Design review of a minibinder against a GNAT acetyltransferase domain

The starting design is a helical minibinder of 74 residues: DDIIREFFRVFMNKEELKESIKYLIEFYESEGEEEKVEELEELLEEAENADPEDEEKILELALKFWELLMDFHP

Its target is an acetyltransferase (GNAT) domain protein from the Terrabacteria group: MDYQEFGPERALEAIEIYGRNGWQDYLSQRDLIGRALDASLYTLGAFDGGRLAGFVRCVGDGTFVVLVQDLIVDPSYWRQGIGGTLLAHASQRFSQVPHFLLLTDEADGRANAFYQAMGMVTNDHGWDVAAYFRPRGRLLGA

Co-folded model of the target and the binder:
Amino acid sequence: MDYQEFGPERALEAIEIYGRNGWQDYLSQRDLIGRALDASLYTLGAFDGGRLAGFVRCVGDGTFVVLVQDLIVDPSYWRQGIGGTLLAHASQRFSQVPHFLLLTDEADGRANAFYQAMGMVTNDHGWDVAAYFRPRGRLLGA
Amino acid sequence: DDIIREFFRVFMNKEELKESIKYLIEFYESEGEEEKVEELEELLEEAENADPEDEEKILELALKFWELLMDFHP
């Protein structure tokens, strides 16, 4: 598996992976995905002989804040450590950034166990902050 | 060294490794996966007995944990 950064030139492959994972909110906005990739701070793909198997997409300033917006693996490549390897790459790349965070569905027991097993914590572990959202809907991609 | 080894060297000391193992035990207990719980409980005991300054031993245990974690996530 080769890990390489990519951009909007692979938007169609990213769209396919969103679709195979059932991330319908991204598919309903498919014409904006190329723009999102172009504006992202860091998008690392896992490639199997040139085929995109999964990716991590980070946004932010790369100095004080990084949000992992997407961590997604094609279902045909699950259980091969690709998701953890992508997150490890992002974690190392931004190891000096004080706010390195993501949002995931609270009800997703596997995702929450995974992120905690990777050493991340929820906001009830001594983080004295609140998160505020405009009530417009959610895009949870991690 | 690969990215996973470097990740664990940077992000996982003995106490963090123990906490990570406990989270996975709790998840598998809730799922009724008794064999996976037993594997992880053995690994937790090895981590509890490890010298916190023995970084190579802690890394060895973290890589064993990673093998179990690979089967866990997408």

All structures and effects on binding described here come from prediction, and none from a laboratory test.

The binder's first helix lies along the target helix bearing Thr85, Ala88 and Gln92. Its second and fourth helices meet the target's Arg110 to Met118 stretch, and its tail reaches the target loop from Trp78 to Gly81. Each design is made from, and compared with, the best so far, called the working design. Changed residues always belong to the binder.

The first design changes Ile3 to His, Ile4 to Gln and Glu6 to His, all in the first helix. Ile3 rests on the target's Ala88, His89 and Gln92, Ile4 on Thr85, and Glu6 grazes Gln92. Predicted affinity falls sharply, and the changes are dropped. The binder cannot be placed reliably, perhaps because polar side chains replace a hydrophobic patch.

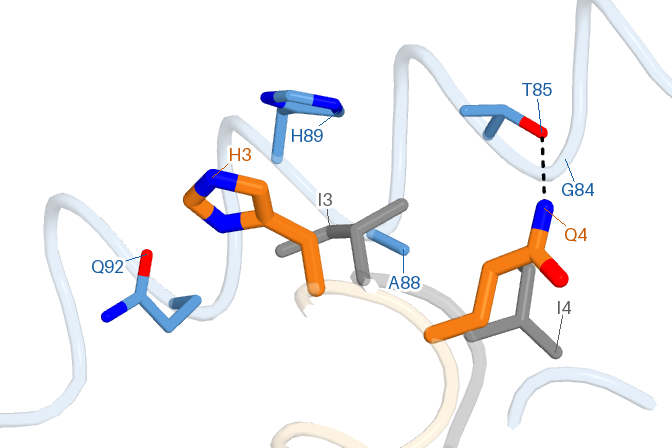
Ile3 to His and Ile4 to Gln near target Thr85, Ala88, His89 and Gln92, with old side chains gray, new ones orange and target residues blue. Dashes in these pictures mark polar contacts in a single prediction; only those that persist from model to model count as bonds in the text.

Next come Met12 to Gln, in the loop after the first helix, and Met70 to Phe, in the fourth helix. Met12 skims the target's Ala117, and Met70 lies against Gln80 and Gly81. Computationally, this binder compares unfavorably with the working design and is set aside. Gln12 finds no lasting partner, while Phe70 meets Arg79 and Gly81. The ring may crowd out the binder's Trp66, which leaves Gly81 for Met118.

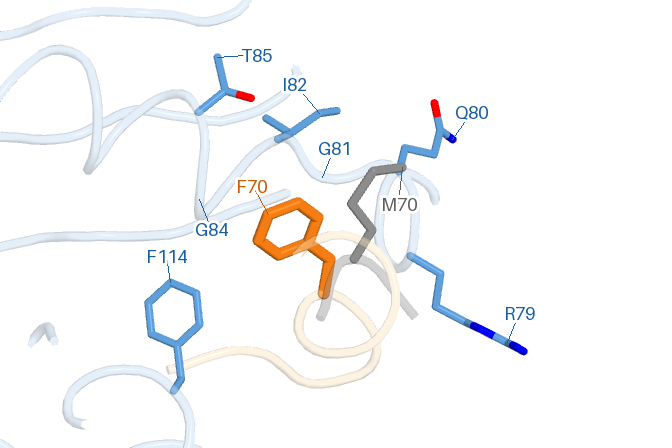
Met70 to Phe beside target Arg79, Gln80 and Gly81.

Phe72 to Ile alters the end of the fourth helix, where the ring touches the target's Arg110, Ala113 and Phe114 and the backbone hydrogen-bonds to Arg110. The predicted effect is stronger binding, so this becomes the working design. Ile72 keeps the hydrogen bond and the contacts with Ala113 and Phe114. A compact hydrophobic side chain probably fits this spot more easily.

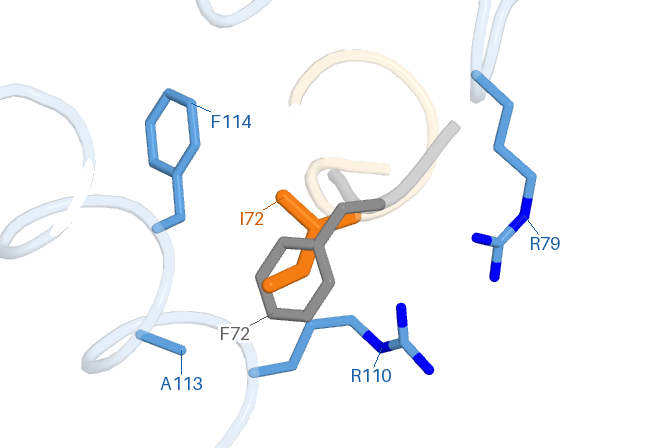
Phe72 to Ile among target Arg110, Ala113 and Phe114.

Leu69 to Val and Met70 to Lys also fall in the fourth helix. Leu69 sits against the target's Phe114, Ala117 and Met118, and Met70 against Gly81. The pair is expected to improve binding and is carried forward. Both new residues touch the target only lightly, but the second helix resettles: Glu19 hydrogen-bonds to target His125, Ser20 switches from Ala117 to the Gln116 backbone, and Tyr23 meets Ala113. Less bulk at position 69 may allow this, though neither change is tried alone.

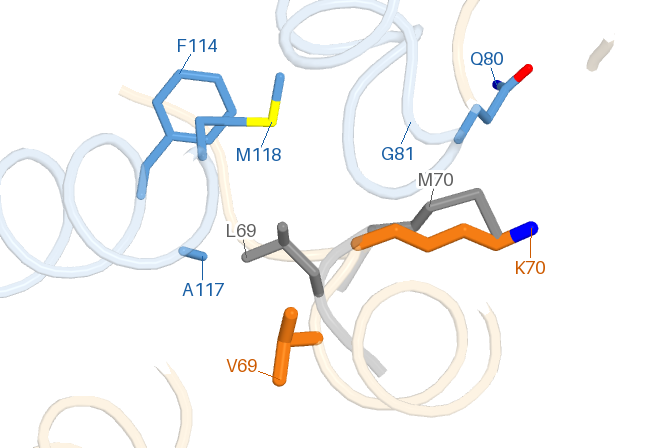
Leu69 to Val and Met70 to Lys near target Gly81, Phe114, Ala117 and Met118.

Another design combines Ile3 to Val, Ile4 to Val and Ser20 to Pro. Ile3 covers the target's Ala88, His89 and Gln92, Ile4 brushes Thr85 and its neighbors, and Ser20 bonds to the Gln116 backbone. In the prediction this hurts binding badly, and it is discarded. Val3 loses Ala88, Val4 meets Thr85, and Pro20 touches Ala117 without the hydrogen bond. Proline may also distort the second helix.

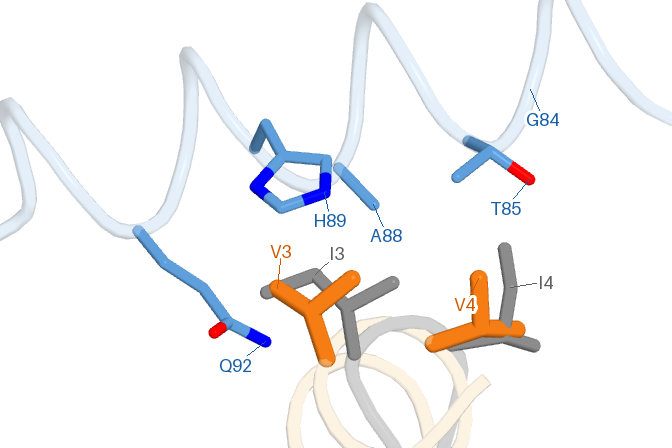
Ile3 to Val and Ile4 to Val along target Thr85, Ala88, His89 and Gln92.

Asp71 to Gly removes a fourth-helix side chain that forms a salt bridge with the target's Arg79. Modelled affinity weakens, so Asp71 stays. Gly71 only grazes Arg79 and Arg110, and in this setting nothing seems to make up for the lost charge pair.

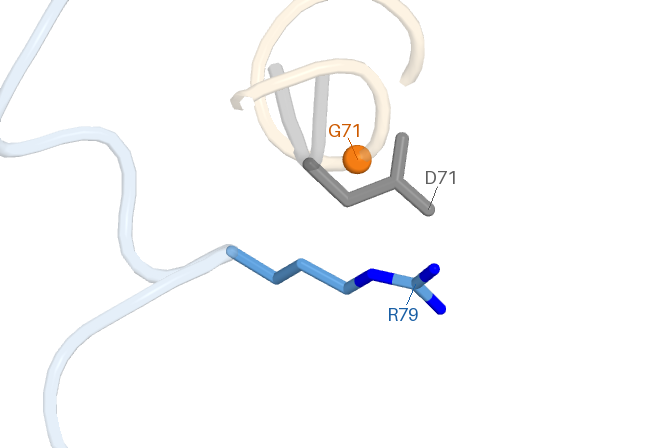
Asp71 to Gly beside target Arg79.

Ser20 to Ala comes with Phe65 to Gln. Ser20 bonds to the target's Gln116 backbone, and Phe65, in the fourth helix, lies on Ala117. The computed binding compares very poorly with the working design, and the pair is dropped. Ala20 makes only glancing contact. Gln65 bonds to the Ala117 backbone, but the binder's Ile72 loses Phe114 and its Asp71 loses the salt bridge. A polar amide may be a poor substitute for the ring.

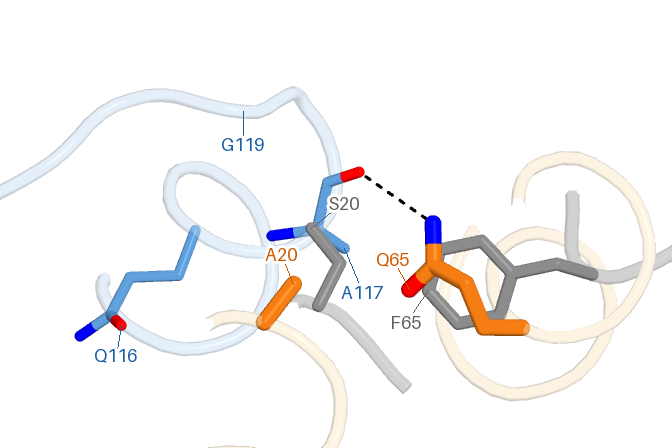
Ser20 to Ala and Phe65 to Gln near target Gln116 and Ala117.

The next changes are Ile4 to Leu and Tyr23 to Trp. Ile4 lightly touches the target's Gly84, Thr85 and Ala88, while Tyr23, in the second helix, rests on Ala113 and Gln116. Binding is predicted to get much weaker, and neither is kept. Leu4 sits much as Ile4 does, and Trp23 retains only Gln116. The larger ring may fit poorly, but these contacts hardly explain so large a loss.

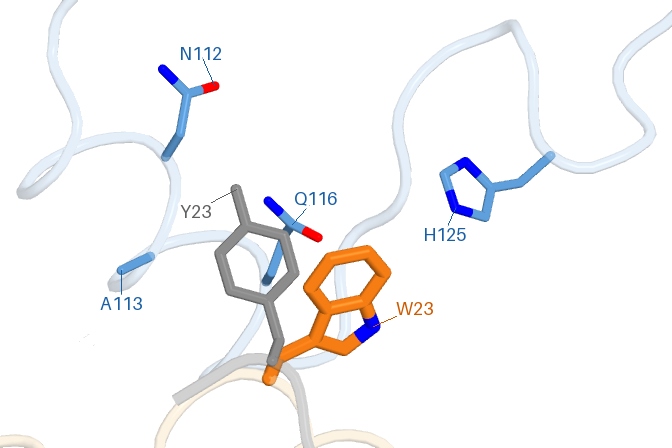
Tyr23 to Trp near target Ala113 and Gln116.

Arg5 to Glu, Met12 to Phe and His73 to Asp arrive together. Arg5 has no consistent partner, Met12 skims the target's Ala117 to Gly119, and His73, in the tail, leans on Trp78. The set is expected to strengthen binding and becomes the working design. Glu5 stays clear of the target, and Phe12 settles on Met118 and Gly119. Asp73 makes a backbone hydrogen bond with Arg79 and bonds to the backbone of Gly81, Ile82, Gly83 and Gly84. A target helix begins here, and the exposed amide groups at a helix start suit a carboxylate. That is a plausible source of the gain, though Phe12 may share it.

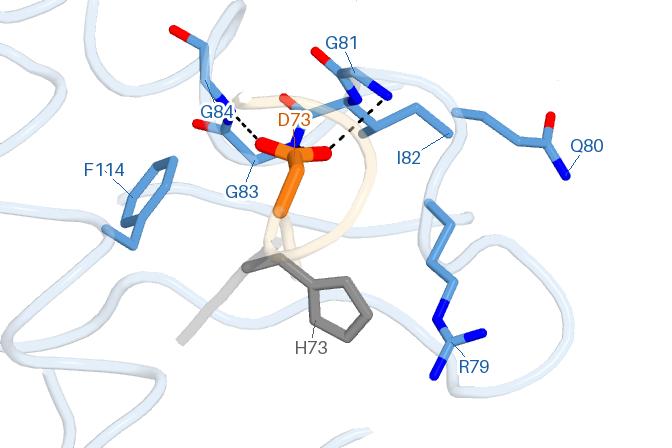
His73 to Asp beside target Arg79 to Gly84 and Phe114.

Ile3 to Ser, Phe12 to Val and Asp73 to Leu follow. Ile3 covers the target's Ala88, His89 and Gln92, Phe12 covers Met118 and Gly119, and Asp73 caps the helix start. The prediction suggests serious harm to binding, and the set is discarded. Ser3 keeps only His89, Val12 falls out of contact, and Leu73 lies on Ala111 and Phe114 without the hydrogen bonds. Any of these losses could contribute.

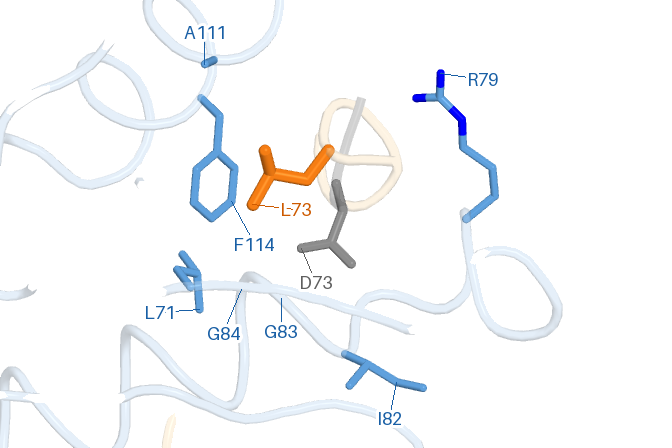
Asp73 to Leu near target Arg79, Gly83, Ala111 and Phe114.

Phe12 to Met and Asp73 to Phe replace the ring on the target's Met118 and Gly119 and the carboxylate at Gly81 to Gly84. Predicted affinity drops steeply, so the working design stands. Met12 makes only faint contact, and Phe73 touches just Phe114. Hydrophobic contact apparently cannot replace the backbone bonds, although position 12 again confounds the comparison.

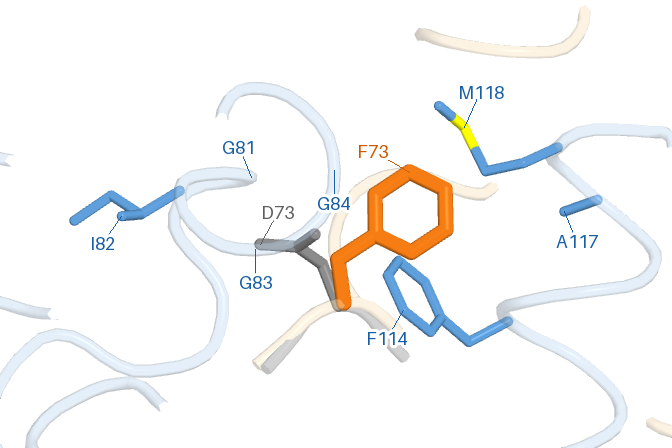
Asp73 to Phe near target Gly81 to Gly84 and Phe114.

The next design makes Ser20 to Phe, Phe27 to Met and Val69 to Trp. Ser20 bonds to the target's Gln116 and Ala117 backbone, Phe27 lies across Gly109, Arg110 and Ala113, and Val69 touches Phe114 and Ala117. Computationally it binds far less favorably and is dropped. No dependable arrangement of the complex emerges. Large rings at positions 20 and 69, both facing Ala117, probably leave the helices no room to approach.

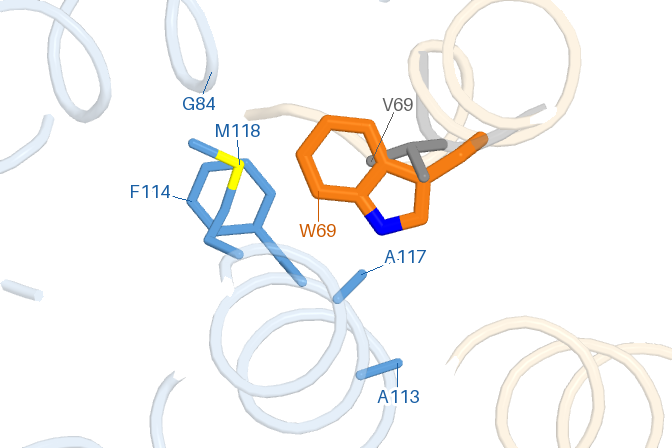
Val69 to Trp near target Phe114, Ala117 and Met118.

Ile72 to Val shortens a residue that touches the target's Arg110, Ala113 and Phe114 and bonds to Arg110 through its backbone. Predicted binding gets neither stronger nor weaker, and Ile72 stays. Val72 gives up Ala113 and the hydrogen bond but holds Arg110 and Phe114, which suggests that either branched side chain suffices.

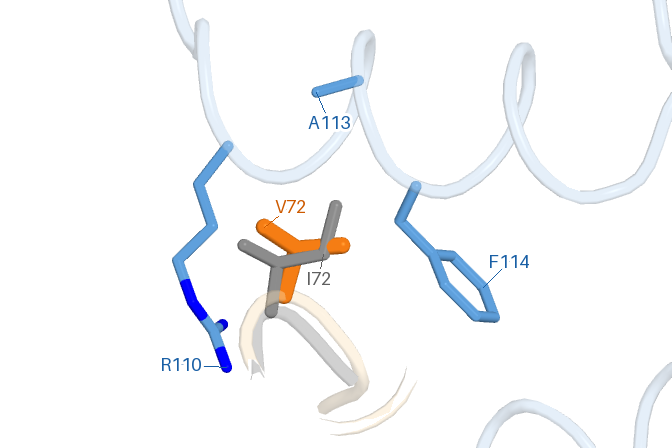
Ile72 to Val among target Arg110, Ala113 and Phe114.

In the first helix, Ile4 to Leu is paired with Phe7 to Leu. Ile4 rests on the target's Thr85, and Phe7 spans Ala88, Ser91 and Met118. The pair is expected to weaken binding greatly and is rejected. Both leucines reach only Ala88, and the binder's Phe12 lifts off Met118 and Gly119. Leu7 seems too short to bridge the two target helices, though Leu4 may also be a liability.

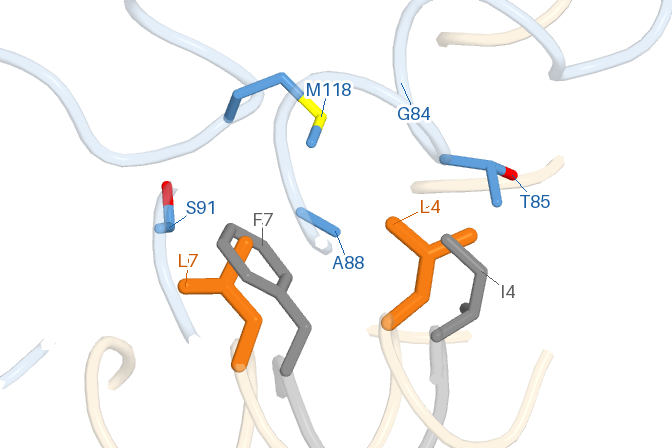
Ile4 to Leu and Phe7 to Leu near target Thr85, Ala88, Ser91 and Met118.

Phe11 to Tyr and Phe65 to Leu alter rings that lie on the target's Ser91 and Ser95, and on Ala117, respectively. As modelled, they hurt binding considerably and are left behind. Tyr11 hydrogen-bonds to Ser91, but Leu65 loses touch with the target. The new bond apparently does not repay the lost nonpolar contact.

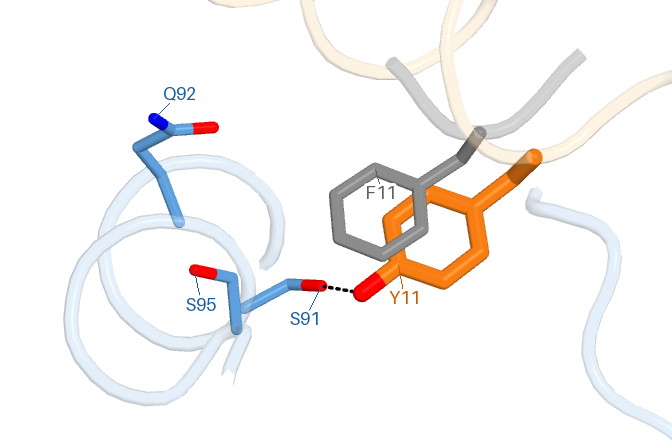
Phe11 to Tyr near target Ser91, Gln92 and Ser95.

Glu6 to Gln accompanies Phe65 to Trp. Glu6 touches the target's Gln92, and Phe65 touches Ala117. Predicted affinity is much lower, and both are dropped. The contacts persist, and Trp65 adds a bond to the Ala117 backbone, so the loss has no clear local cause. The binder's Lys36 moves close to target Arg79, where repulsion may play a part.

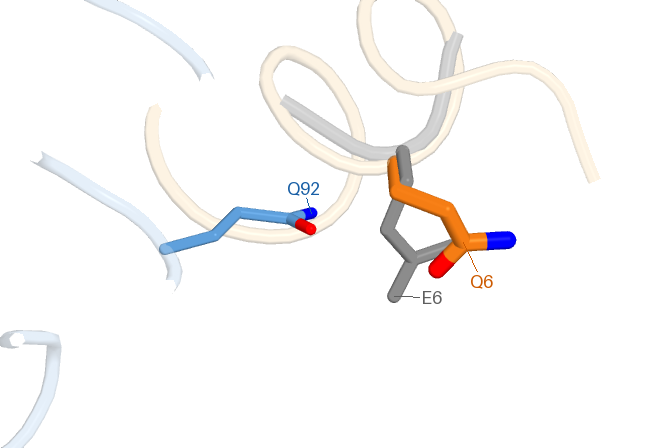
Glu6 to Gln beside target Gln92.

Lys70 to Asp and Pro74 to Asn flank Asp73. Lys70 touches the target's Gly81, while Pro74 lies against Gly83 and Phe114 and makes a backbone bond with Gly83. The computed result is far less favorable, so neither is kept. Asp70 bonds to the Gly81 backbone as Asp73 loses that bond, and Asn74 turns to Trp78. The two carboxylates may compete, and the tail may need proline's rigidity.

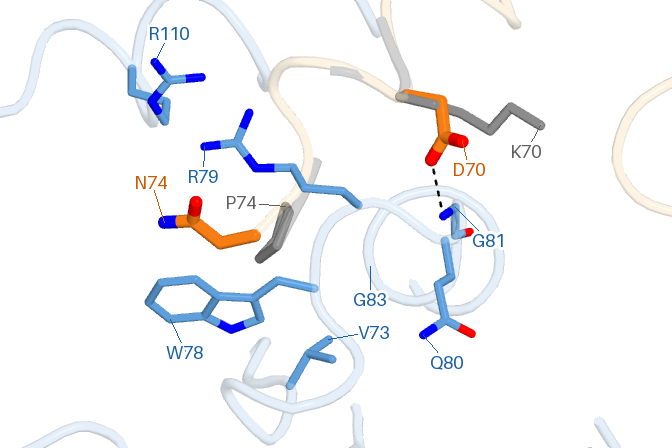
Lys70 to Asp and Pro74 to Asn near target Trp78, Gln80, Gly81 and Gly83.

Another design joins Ser20 to Ala, Tyr23 to His and Asp71 to Gly. Ser20 bonds to the target's Gln116 and Ala117 backbone, Tyr23 touches Gln116 and bonds to His125, and Asp71 now only grazes Arg79. Binding is predicted to get stronger, and this becomes the working design. Ala20 rests on Ala117, His23 hydrogen-bonds to Gln116, and the backbones of Gly71 and Asp73 bond to Arg79. Gly71 was unfavorable earlier, when it cost a salt bridge. With that bridge already gone, its flexibility may help the tail settle, though credit cannot be divided among the changes.

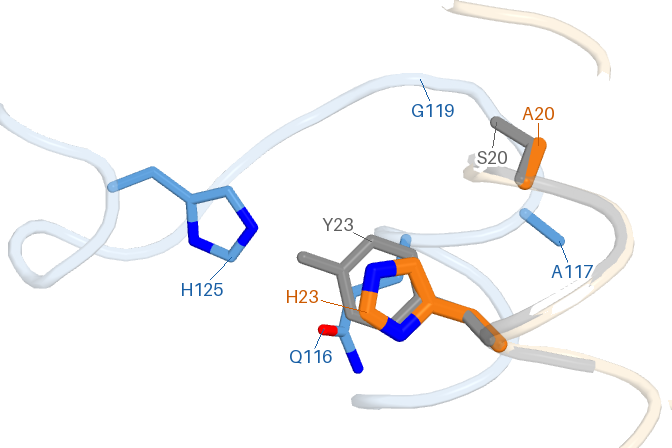
Ser20 to Ala and Tyr23 to His near target Gln116, Ala117 and His125.

Phe65 to Gln, now alone, replaces the ring on the target's Ala117. It is expected to weaken binding, and Phe65 stays. Gln65 bonds to the Ala117 backbone, but the binder's Val69 loses Ala117, Ile72 loses Ala113, and Asp73 loses its backbone-to-backbone bond with Arg79. The phenyl ring probably helps seat the whole fourth helix.

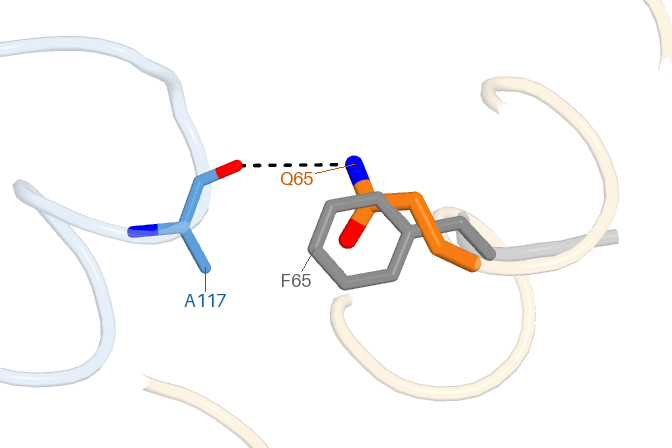
Phe65 to Gln beside target Ala117.

The best design overall is the one that introduces Ala20, His23 and Gly71. It also carries Glu5, Phe12, Val69, Lys70, Ile72 and Asp73. Its interface is modelled with confidence, and it is predicted to bind far better than the start. Its sequence is: DDIIEEFFRVFFNKEELKEAIKHLIEFYESEGEEEKVEELEELLEEAENADPEDEEKILELALKFWELVKGIDP

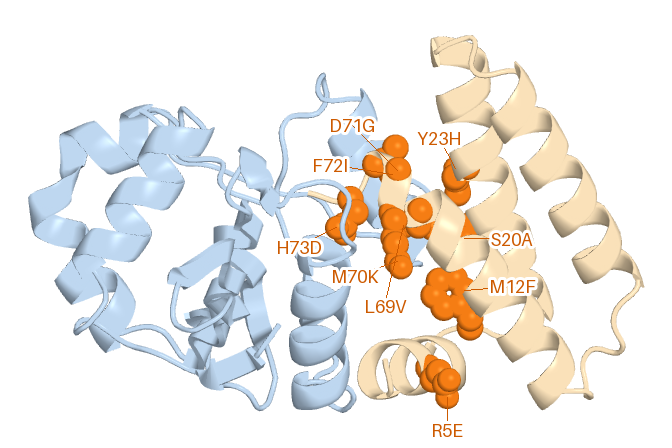
The final complex, with the target pale blue, the binder pale orange and side chains that differ from the start as orange spheres.

For this target, the predictions favor a largely hydrophobic face with a polar anchor in the tail, though most of the evidence comes from grouped changes. The anchor is Asp73 at the target's Gly81 to Gly84 backbone, with Pro74 beside it. Binder Ile3, Ile4, Phe7 and Phe11 cover the target from Thr85 to Ser95, while Phe12, Phe27 and Phe65 cover Met118, Ala113 and Ala117, respectively. Near the target's Phe114 and Ala117, compact side chains are favored: Ala at 20, Val at 69, and Ile or Val at 72. His23 suits the polar Gln116, and Gly71 is favored only in a setting where it costs no salt bridge to Arg79.

The predictions argue against polar or shorter residues on the first helix's hydrophobic face, large rings at 20 and 69, proline at 20, hydrophobic residues at 73, and another carboxylate at 70. They also discourage trading Phe65 for a hydrogen bond to the target's backbone.